# Minibinder designs against Mycobacterium tuberculosis MT2917

The binder covered a mixed surface on the UPF0039 protein MT2917 from Mycobacterium tuberculosis: a loop rich in arginine and glycine, a hydrophobic helical patch, an acidic turn between strands, and a cleft with aromatic and aliphatic walls. The 85-residue minibinder met this surface mainly through its second and fourth helices and its C-terminal tail.

Target sequence: MTEALRRVWAKDLDARALYELLKLRVEVFVVEQACPYPELDGRDLLAETRHFWLETPDGEVTCTLRLMEEHAGGEKVFRIGRLCTKRDARGQGHSNRLLCAALAEVGDYPCRIDAQAYLTAMYAQHGFVRDGDEFLDDGIPHVPMLRPGSGQVERP

Starting binder sequence: SEEEEEEREEREALEELVETLAKYGLTGLNAKALRIILKALKYSLGEPITVKEKARRILEILKDPKARKEFMEAFQKFIEDVGHI

Predicted complex (target, then binder):
């Protein structure tokens, strides 16, 4: 295991790091998936946004995710998104490593994702449950999922 | 045309593989998602193989219960890194 895990507030990202995170996201979401859309959606530099990534000793970003805060009815709810792994680094558990790190920071707060439908069982292992109807995003099935907050929940 | 026939054959192979994977517990795919996954799947033998051929080889693997079990376990790990949110 040579990749180092980084976690940085958006306001503390330097330009080189931000460039490399966004480069990976564009390579995966736009180029590889052939989906021409404005992948930079204005939320990467919001004050409450955190970026997690893995990098090699040479500084190459191999996996990244974005952790955001949302407020529903005055309550803080986290959202994880933009999780992707560089093509040549797949199959090594990088996504799970970053997901676990982000969820440790989420702690007892509720957390939302829009998961590719074929991964819902994997996200269920992290406590996510389906929270809405399946939908297509660029022709790929997705399911909104919620990891409930740690209120006084009697059962998992 | 040859290109149209190749596209049709690829789609048919992908649709069959989606159904077969669902039969063995991996649900939630469609042909487009599976195509993306198979394009990401590296092949180490030096010859490039098409998405259609990858799908057909996987269908053959899935016929044998022992090979199927090993494949499904490895494939699940792989797709966890291809998938995104």

Every structure and change in binding reported here was predicted, not measured. Each design was made from, and compared with, the best one so far, called the working design.

## Design 1: T20E

T20E was computed against the starting binder and came out essentially flat for binding. Position 20 lay in the binder's first helix, where neither threonine nor glutamate kept a contact with the target, so the new charge apparently had no partner. The starting binder remained the working design.

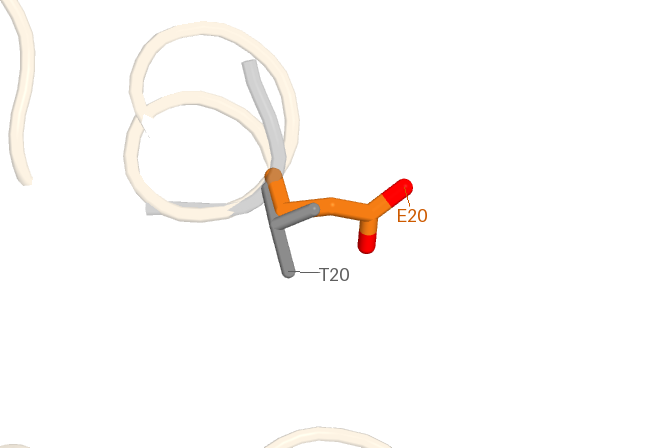
T20E, with no target residue near enough to draw; close-ups show the old side chain in gray, the new one in orange and target residues in blue. Dashes in these pictures mark polar contacts in a single prediction; the text counts only contacts that most of the models share.

## Design 2: A33I

According to the prediction, A33I made the binder worse at holding the target. Ala33, in the binder's second helix, rested against target Tyr118 and Ile140. Isoleucine kept both partners, but binder Lys32 lost its salt bridge to target Asp138, and binder Lys32 and Ile36 both came away from target Ile140. The larger, branched side chain probably crowded a close fit and displaced its neighbors. Alanine was retained.

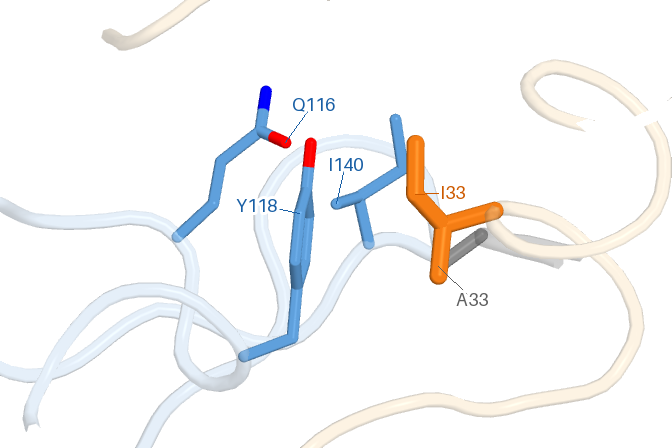
A33I with target Gln116, Tyr118 and Ile140.

## Design 3: T27W and A40Y

T27W and A40Y together produced looser predicted binding than the working design. In a binder loop, Trp27 only grazed target Ala117 and Tyr118, as threonine had. In the second helix, Tyr40 pressed against target Glu32 and Arg87, which alanine had scarcely reached, while the backbone of binder Lys39 lost its hydrogen bond to Arg87. The added bulk may have shifted the helix, though neither replacement could be blamed alone. Both were dropped.

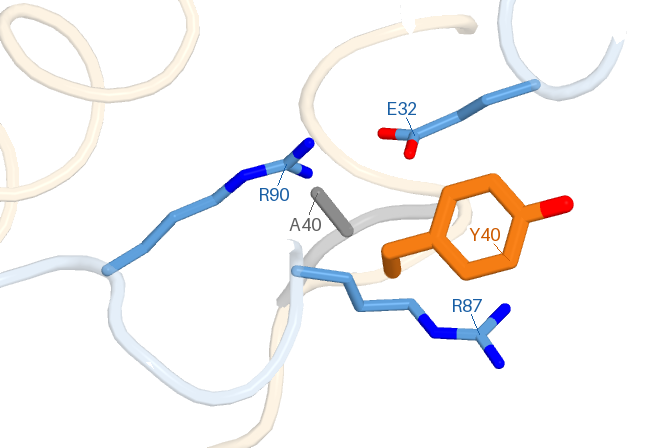
A40Y with target Glu32, Arg87 and Arg90.

## Design 4: T27Y, G28I, A33F and I85L

Judged against the working design, T27Y, G28I, A33F and I85L conferred greatly diminished predicted binding. Binder Thr27 and Gly28 had skimmed target Ala117 and Tyr118, and binder Ala33 had fitted against target Tyr118 and Ile140. The binder's terminal Ile85 had occupied a largely hydrophobic pocket that included target Ile80, Leu83, Ile113 and Tyr123.

The variant could not be placed reliably on the target, so its contacts were unknown. Crowding at position 33 was plausible after design 2, but was not isolated. None of the replacements was kept.

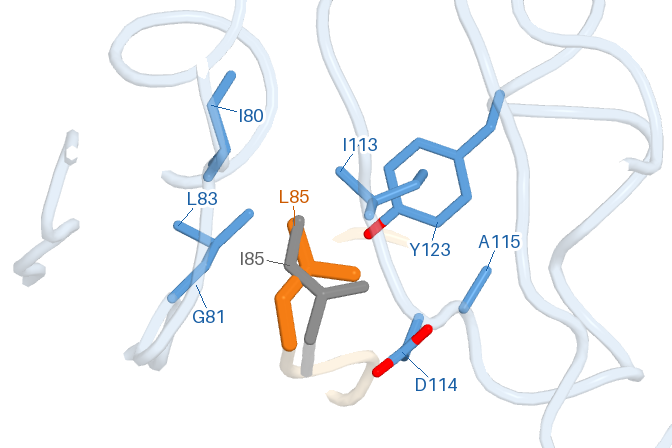
I85L with target residues including Ile80, Leu83, Ile113 and Tyr123.

## Design 5: L29Y, A33F, K39W and K42N

With L29Y, A33F, K39W and K42N, the modelled interaction with the target suffered severely. Beforehand, Leu29 in the binder's loop and Ala33 in its second helix had both met target Tyr118. Farther along that helix, the Lys39 backbone had bonded to target Arg87, and Lys42 had paired with target Asp138's fellow acidic residue on the opposite loop, Asp88.

No trustworthy arrangement of the complex emerged. A33F was shared with design 4, which added to the suspicion of bulk there, but the other rings or the removal of a salt bridge could also have mattered. The set was discarded.

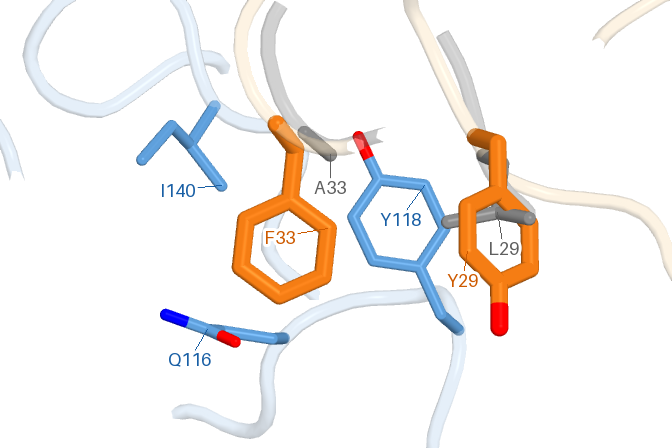
A33F and L29Y with target Gln116, Tyr118 and Ile140.

## Design 6: I85H

Computed against the working design, I85H was positive for binding. Isoleucine at the binder's C-terminus had sat in the hydrophobic pocket, its backbone hydrogen-bonded to those of target Arg82 and Leu83. Histidine lay instead against target Phe29, Cys35 and Tyr37, where its flat, polar ring had aromatic neighbors.

The rest of the tail adjusted. Binder His84 left target Phe29, and the backbones of binder Val82, Gly83 and His84 gained hydrogen bonds to target Tyr118, Gln33 and Gln116, respectively. The benefit probably came from this reseating of the whole tail. I85H entered the working design.

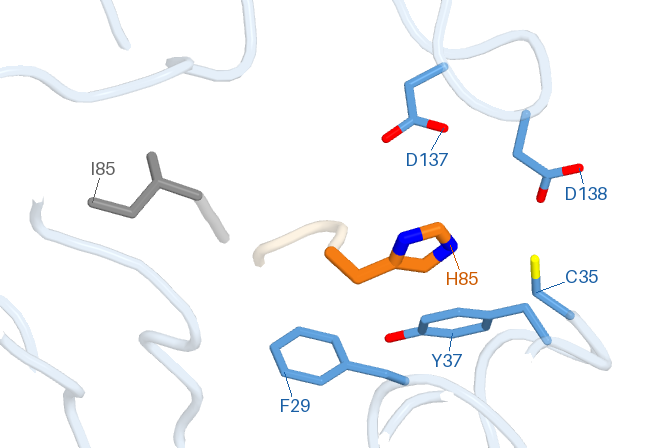
I85H, with the old binder laid onto the new pose, beside target Phe29, Cys35, Tyr37, Asp137 and Asp138.

## Design 7: G28Y

The prediction for G28Y was a binder that held the target less well. Gly28, in the loop before the binder's second helix, had only brushed target Ala117, Tyr118 and Pro141. Tyrosine made firmer contact with Ala117, but the tail lost its backbone hydrogen bonds to target Tyr118 and Gln116. Glycine's small size or flexibility may have helped the loop and tail settle together, and it stayed in the working design.

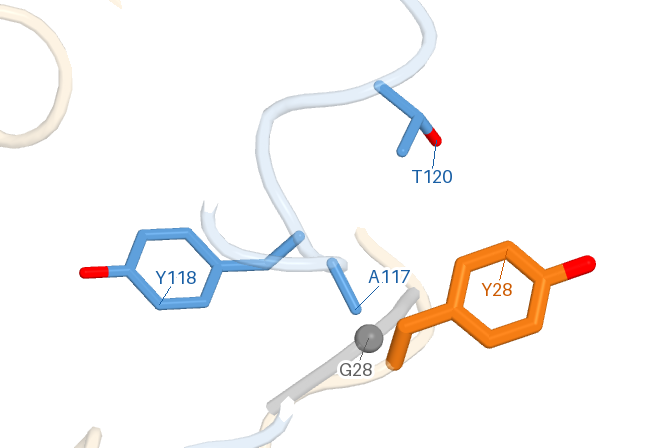
G28Y with target Ala117, Tyr118 and Thr120.

## Design 8: A40S, S44R, P48D and K77E

Compared with the working design, A40S, S44R, P48D and K77E produced slightly tighter predicted binding. Where the binder's Ala40 had made only glancing contact, serine met target Arg87 and hydrogen-bonded to target Arg90, its hydroxyl offering a polar partner with little added bulk. Binder positions 44 and 48 had no persistent target contact before or after.

In the fourth helix, Lys77 had touched target Gly91 and Gln92, and glutamate kept only Gly91. A negative charge might suit this arginine-bearing loop, but the small gain could not be assigned to one replacement. All four were carried forward.

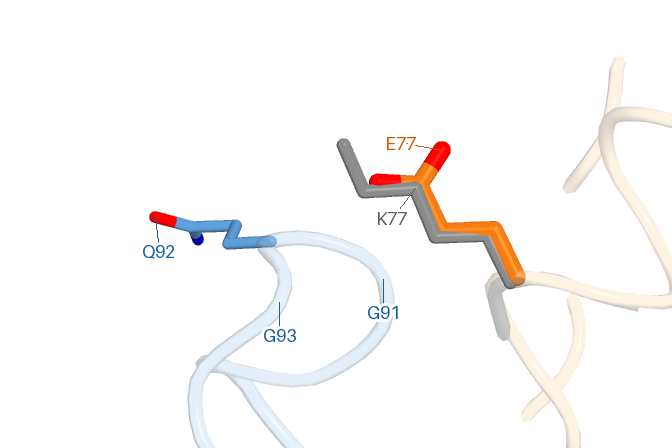
K77E with target Gly91, Gln92 and Gly93.

## Design 9: K66E and K69E

Set against the working design, K66E and K69E slightly diminished the computed binding. Both positions, in the binder's fourth helix, lacked stable target contacts with either charge. Binder His84 gained hydrogen bonds to target Gln33 and the Asp137 backbone, so the contacts did not explain the decline. The lysines were retained.

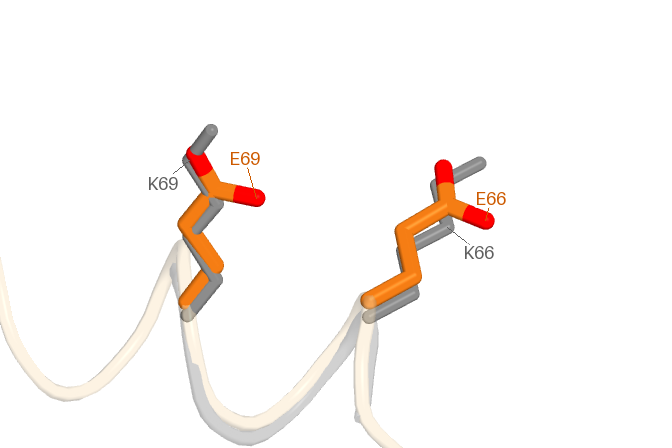
K66E and K69E, with no target residue close enough to show.

## Design 10: E77N and H85I

The predicted interaction between the target and the variant carrying E77N and H85I suffered. Binder Asn77 hardly reached target Gly91, against which glutamate had rested. Binder residue 85 left target Phe29 and Tyr37 and returned to the hydrophobic pocket, while the backbone of binder Glu80 lost its hydrogen bond to target Ser95. Reversal of design 6 seemed the likelier cause, although E77N could have contributed. Neither was adopted.

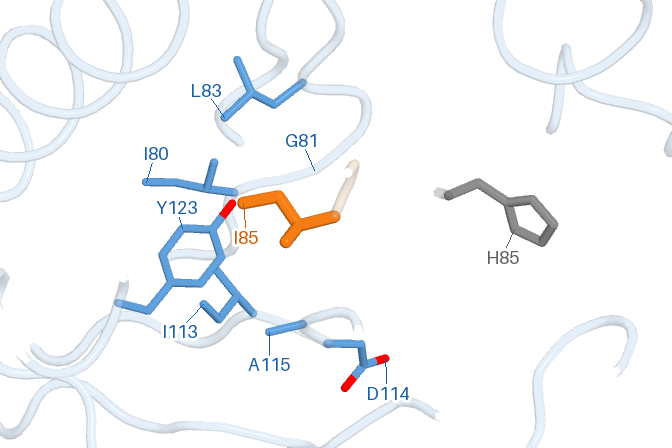
H85I, with the old binder overlaid on the new pose, among target residues including Ile80, Leu83, Ile113 and Tyr123.

## Design 11: H85I

H85I alone was computed against the working design and was negative for binding. Isoleucine again traded target Phe29 and Tyr37 for the pocket and a backbone hydrogen bond to target Arg82. Meanwhile, binder Ala33 lost contact with target Tyr118 and Ile140, and binder Lys32 with Ile140. Filling the pocket apparently came at a cost to the fit elsewhere. His85 stayed.

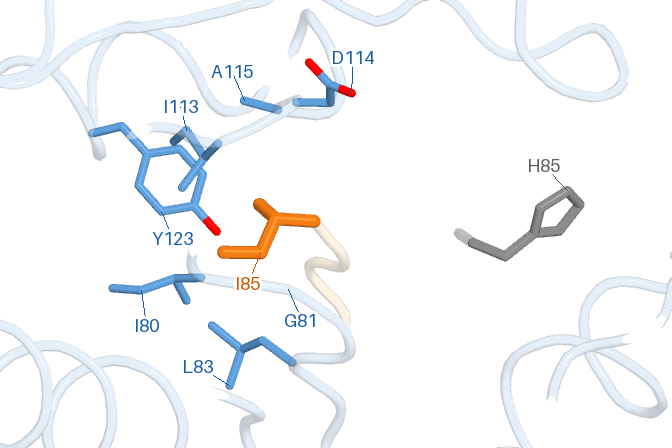
H85I, with the old binder superposed on the new pose, near target residues including Ile80, Gly81, Leu83 and Ala115.

## Design 12: K32I and H84Q

According to the prediction, K32I and H84Q weakened the binder's hold on the target. Lys32, in the binder's second helix, had lain along target Asp138, Gly139 and Ile140, forming a salt bridge with Asp138 and a hydrogen bond to its backbone. Isoleucine, lacking the charged amine, touched only Gly139.

In the tail, His84 had contacted target Gln116, Asp137 and Ile140. Glutamine moved to target Ile113 and Ala115 and made hydrogen bonds with the nearby target backbone. Losing the charge pair was a reasonable explanation, but the effects were not separated. Both replacements were rejected.

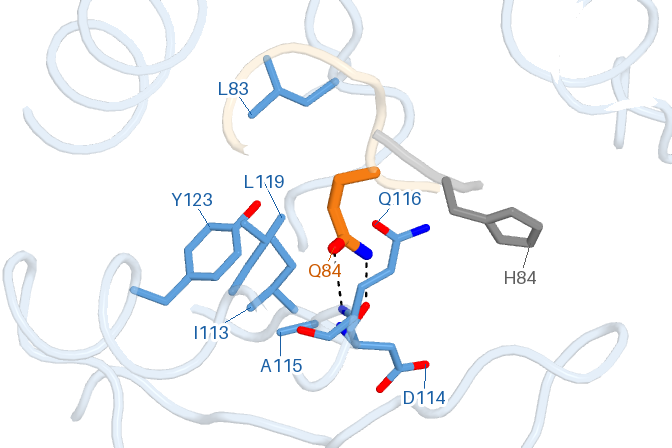
H84Q with target residues including Leu83, Ile113, Asp114, Ala115 and Gln116.

## Design 13: K32L, K39W, E77T and H85Y

K32L, K39W, E77T and H85Y gave looser modelled binding than the working design. Binder Leu32 kept contact with target Gly139 and Ile140 but could not pair with Asp138. Binder Trp39 leaned on target Glu32, which lysine had only grazed, and binder Thr77 preserved the contact with target Gly91.

At the binder's terminus, Tyr85 left target Phe29 and Tyr37 for Asp114 and Asp137, hydrogen-bonding to the latter. In this combination, another aromatic ring did not reproduce histidine's placement. That shift and the missing salt bridge were both possible causes, and the working design was unchanged.

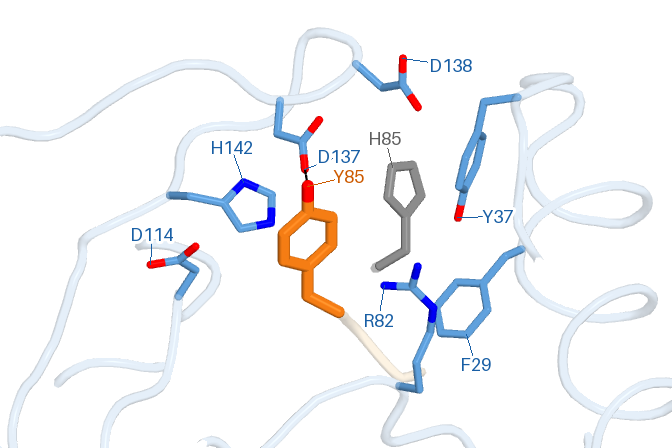
H85Y with target residues including Phe29, Tyr37, Arg82, Asp114 and Asp137.

## Design 14: T50S and K54F

Judged against the working design, T50S and K54F conferred improved predicted binding. Neither position 50, in a binder loop, nor position 54, in the third helix, held a target contact before or after. Elsewhere, binder Tyr43 settled against target Arg87 and Asp88, and binder Arg44 hydrogen-bonded to the backbone of target Arg90. Binder Ile36 and Glu77 lost contact with target Ile140 and Gly91, respectively.

The pair may have changed the binder's internal packing and so repositioned its second helix, but no direct contact explained the gain. Both replacements joined the working design.

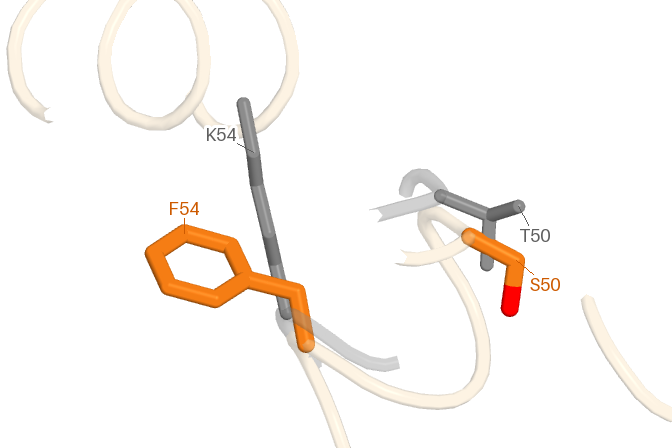
T50S and K54F, with no target residue within drawing distance.

## Design 15: I36H and F78N

With I36H and F78N, the computed interaction suffered heavily. In the binder's second helix, His36 contacted target Gln33, as isoleucine had. In the fourth, Phe78 had lain against target Arg90, whereas asparagine merely brushed target Gly91. Binder Ala33 also separated from target Tyr118, binder Ile79 from target Leu119, and binder Arg44 from the target Arg90 backbone.

An aromatic ring offers arginine a broad surface that asparagine cannot. Making both hydrophobic positions polar may also have unsettled the binder's helices. The pair was discarded.

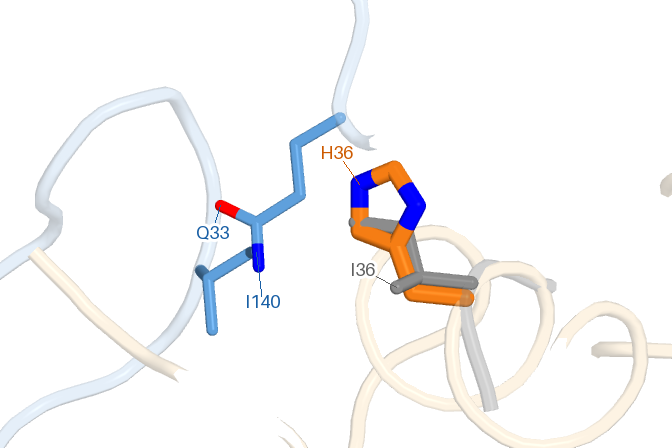
I36H with target Gln33 and Ile140.

## Design 16: H84Q and H85I

Computed against the working design, H84Q with H85I was slightly negative for binding. Binder His84 had contacted target Gln116, Asp138, Ile140 and His142, with hydrogen bonds to Gln33, Gln116 and the Asp137 backbone. Glutamine kept the Gln33 bond but lay against target Phe29 and Cys84. Binder Ile85 again exchanged the aromatic site for the hydrophobic pocket, bonding to the backbones of target Arg82 and Leu83. These alternative contacts may have repaid much of the loss, but both histidines were retained.

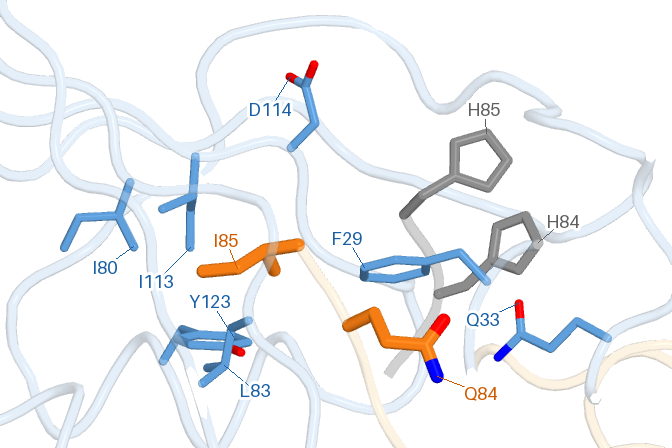
H85I and H84Q, with the old binder laid onto the new pose, near target residues including Phe29, Gln33, Leu83 and Ile113.

## Design 17: K32P

According to the prediction, K32P left the binder worse at holding the target. Proline gave up lysine's salt bridge and hydrogen bond to target Asp138 and scarcely reached target Gly139 and Ile140. Binder His84 also lost hydrogen bonds to target Gln33 and Asp137. A need for the charge pair would fit the isoleucine, leucine and proline variants alike, although proline may also have distorted the helix. Lys32 was kept.

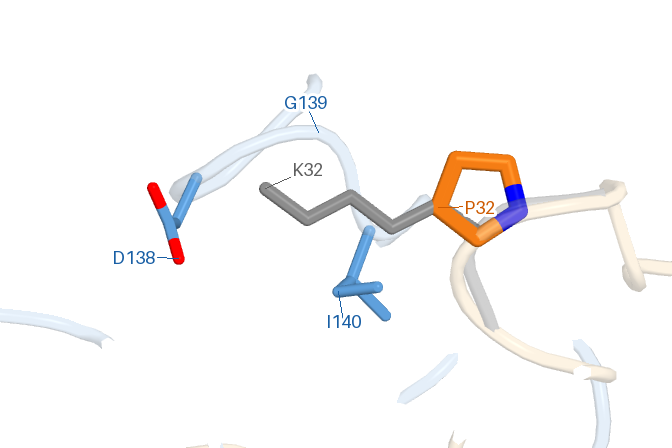
K32P with target Asp138, Gly139 and Ile140.

## The final design and what the target favored

Design 14 was the best overall, with far better predicted binding than the starting binder and a confidently modelled interface. It carried A40S, S44R, P48D, T50S, K54F, K77E and I85H.

Final binder sequence: SEEEEEEREEREALEELVETLAKYGLTGLNAKALRIILKSLKYRLGEDISVKEFARRILEILKDPKARKEFMEAFQEFIEDVGHH

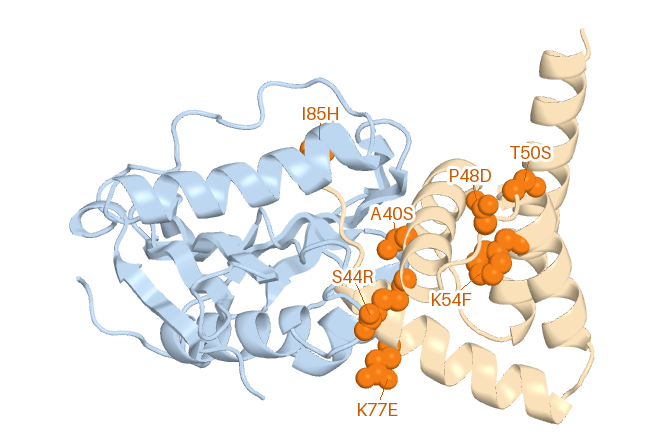
The whole final complex, with the target in pale blue, the binder in pale orange and side chains that differ from the start as orange spheres.

The predictions favored a tail ending in histidines. Binder His85, against target Phe29, Cys35 and Tyr37, had the clearest support, having been tested alone in both directions. Binder His84 linked target Gln33 and Gln116 to the acidic turn, though it was only replaced in combinations. In the second helix, the predictions favored a long, positive side chain at position 32 to pair with target Asp138, and a small one at 33 against target Tyr118 and Ile140.

With less certainty about individual contributions, they favored a small hydroxyl at binder position 40 and an aromatic ring at 78 beside target Arg90, a hydrophobic residue at 36, and Ser50 with Phe54 away from the interface. Binder Tyr43 and Arg44 also met the target's arginine-bearing loop. Other contacts were present in both the starting and final models but were never tested singly: binder Leu29, Ile37 and Ile79 surrounded target Tyr118, binder Asn30 bonded to the target Gly139 backbone, and binder Asp81 hydrogen-bonded to target Gly91, Gln92 and Ser95.

The predictions disfavored bulk at binder positions 28 and 33, loss of the lysine at 32, polar residues at 36 and 78 together, and isoleucine at 85, even though it filled a hydrophobic pocket. A new local contact often failed to help when others were lost across the interface.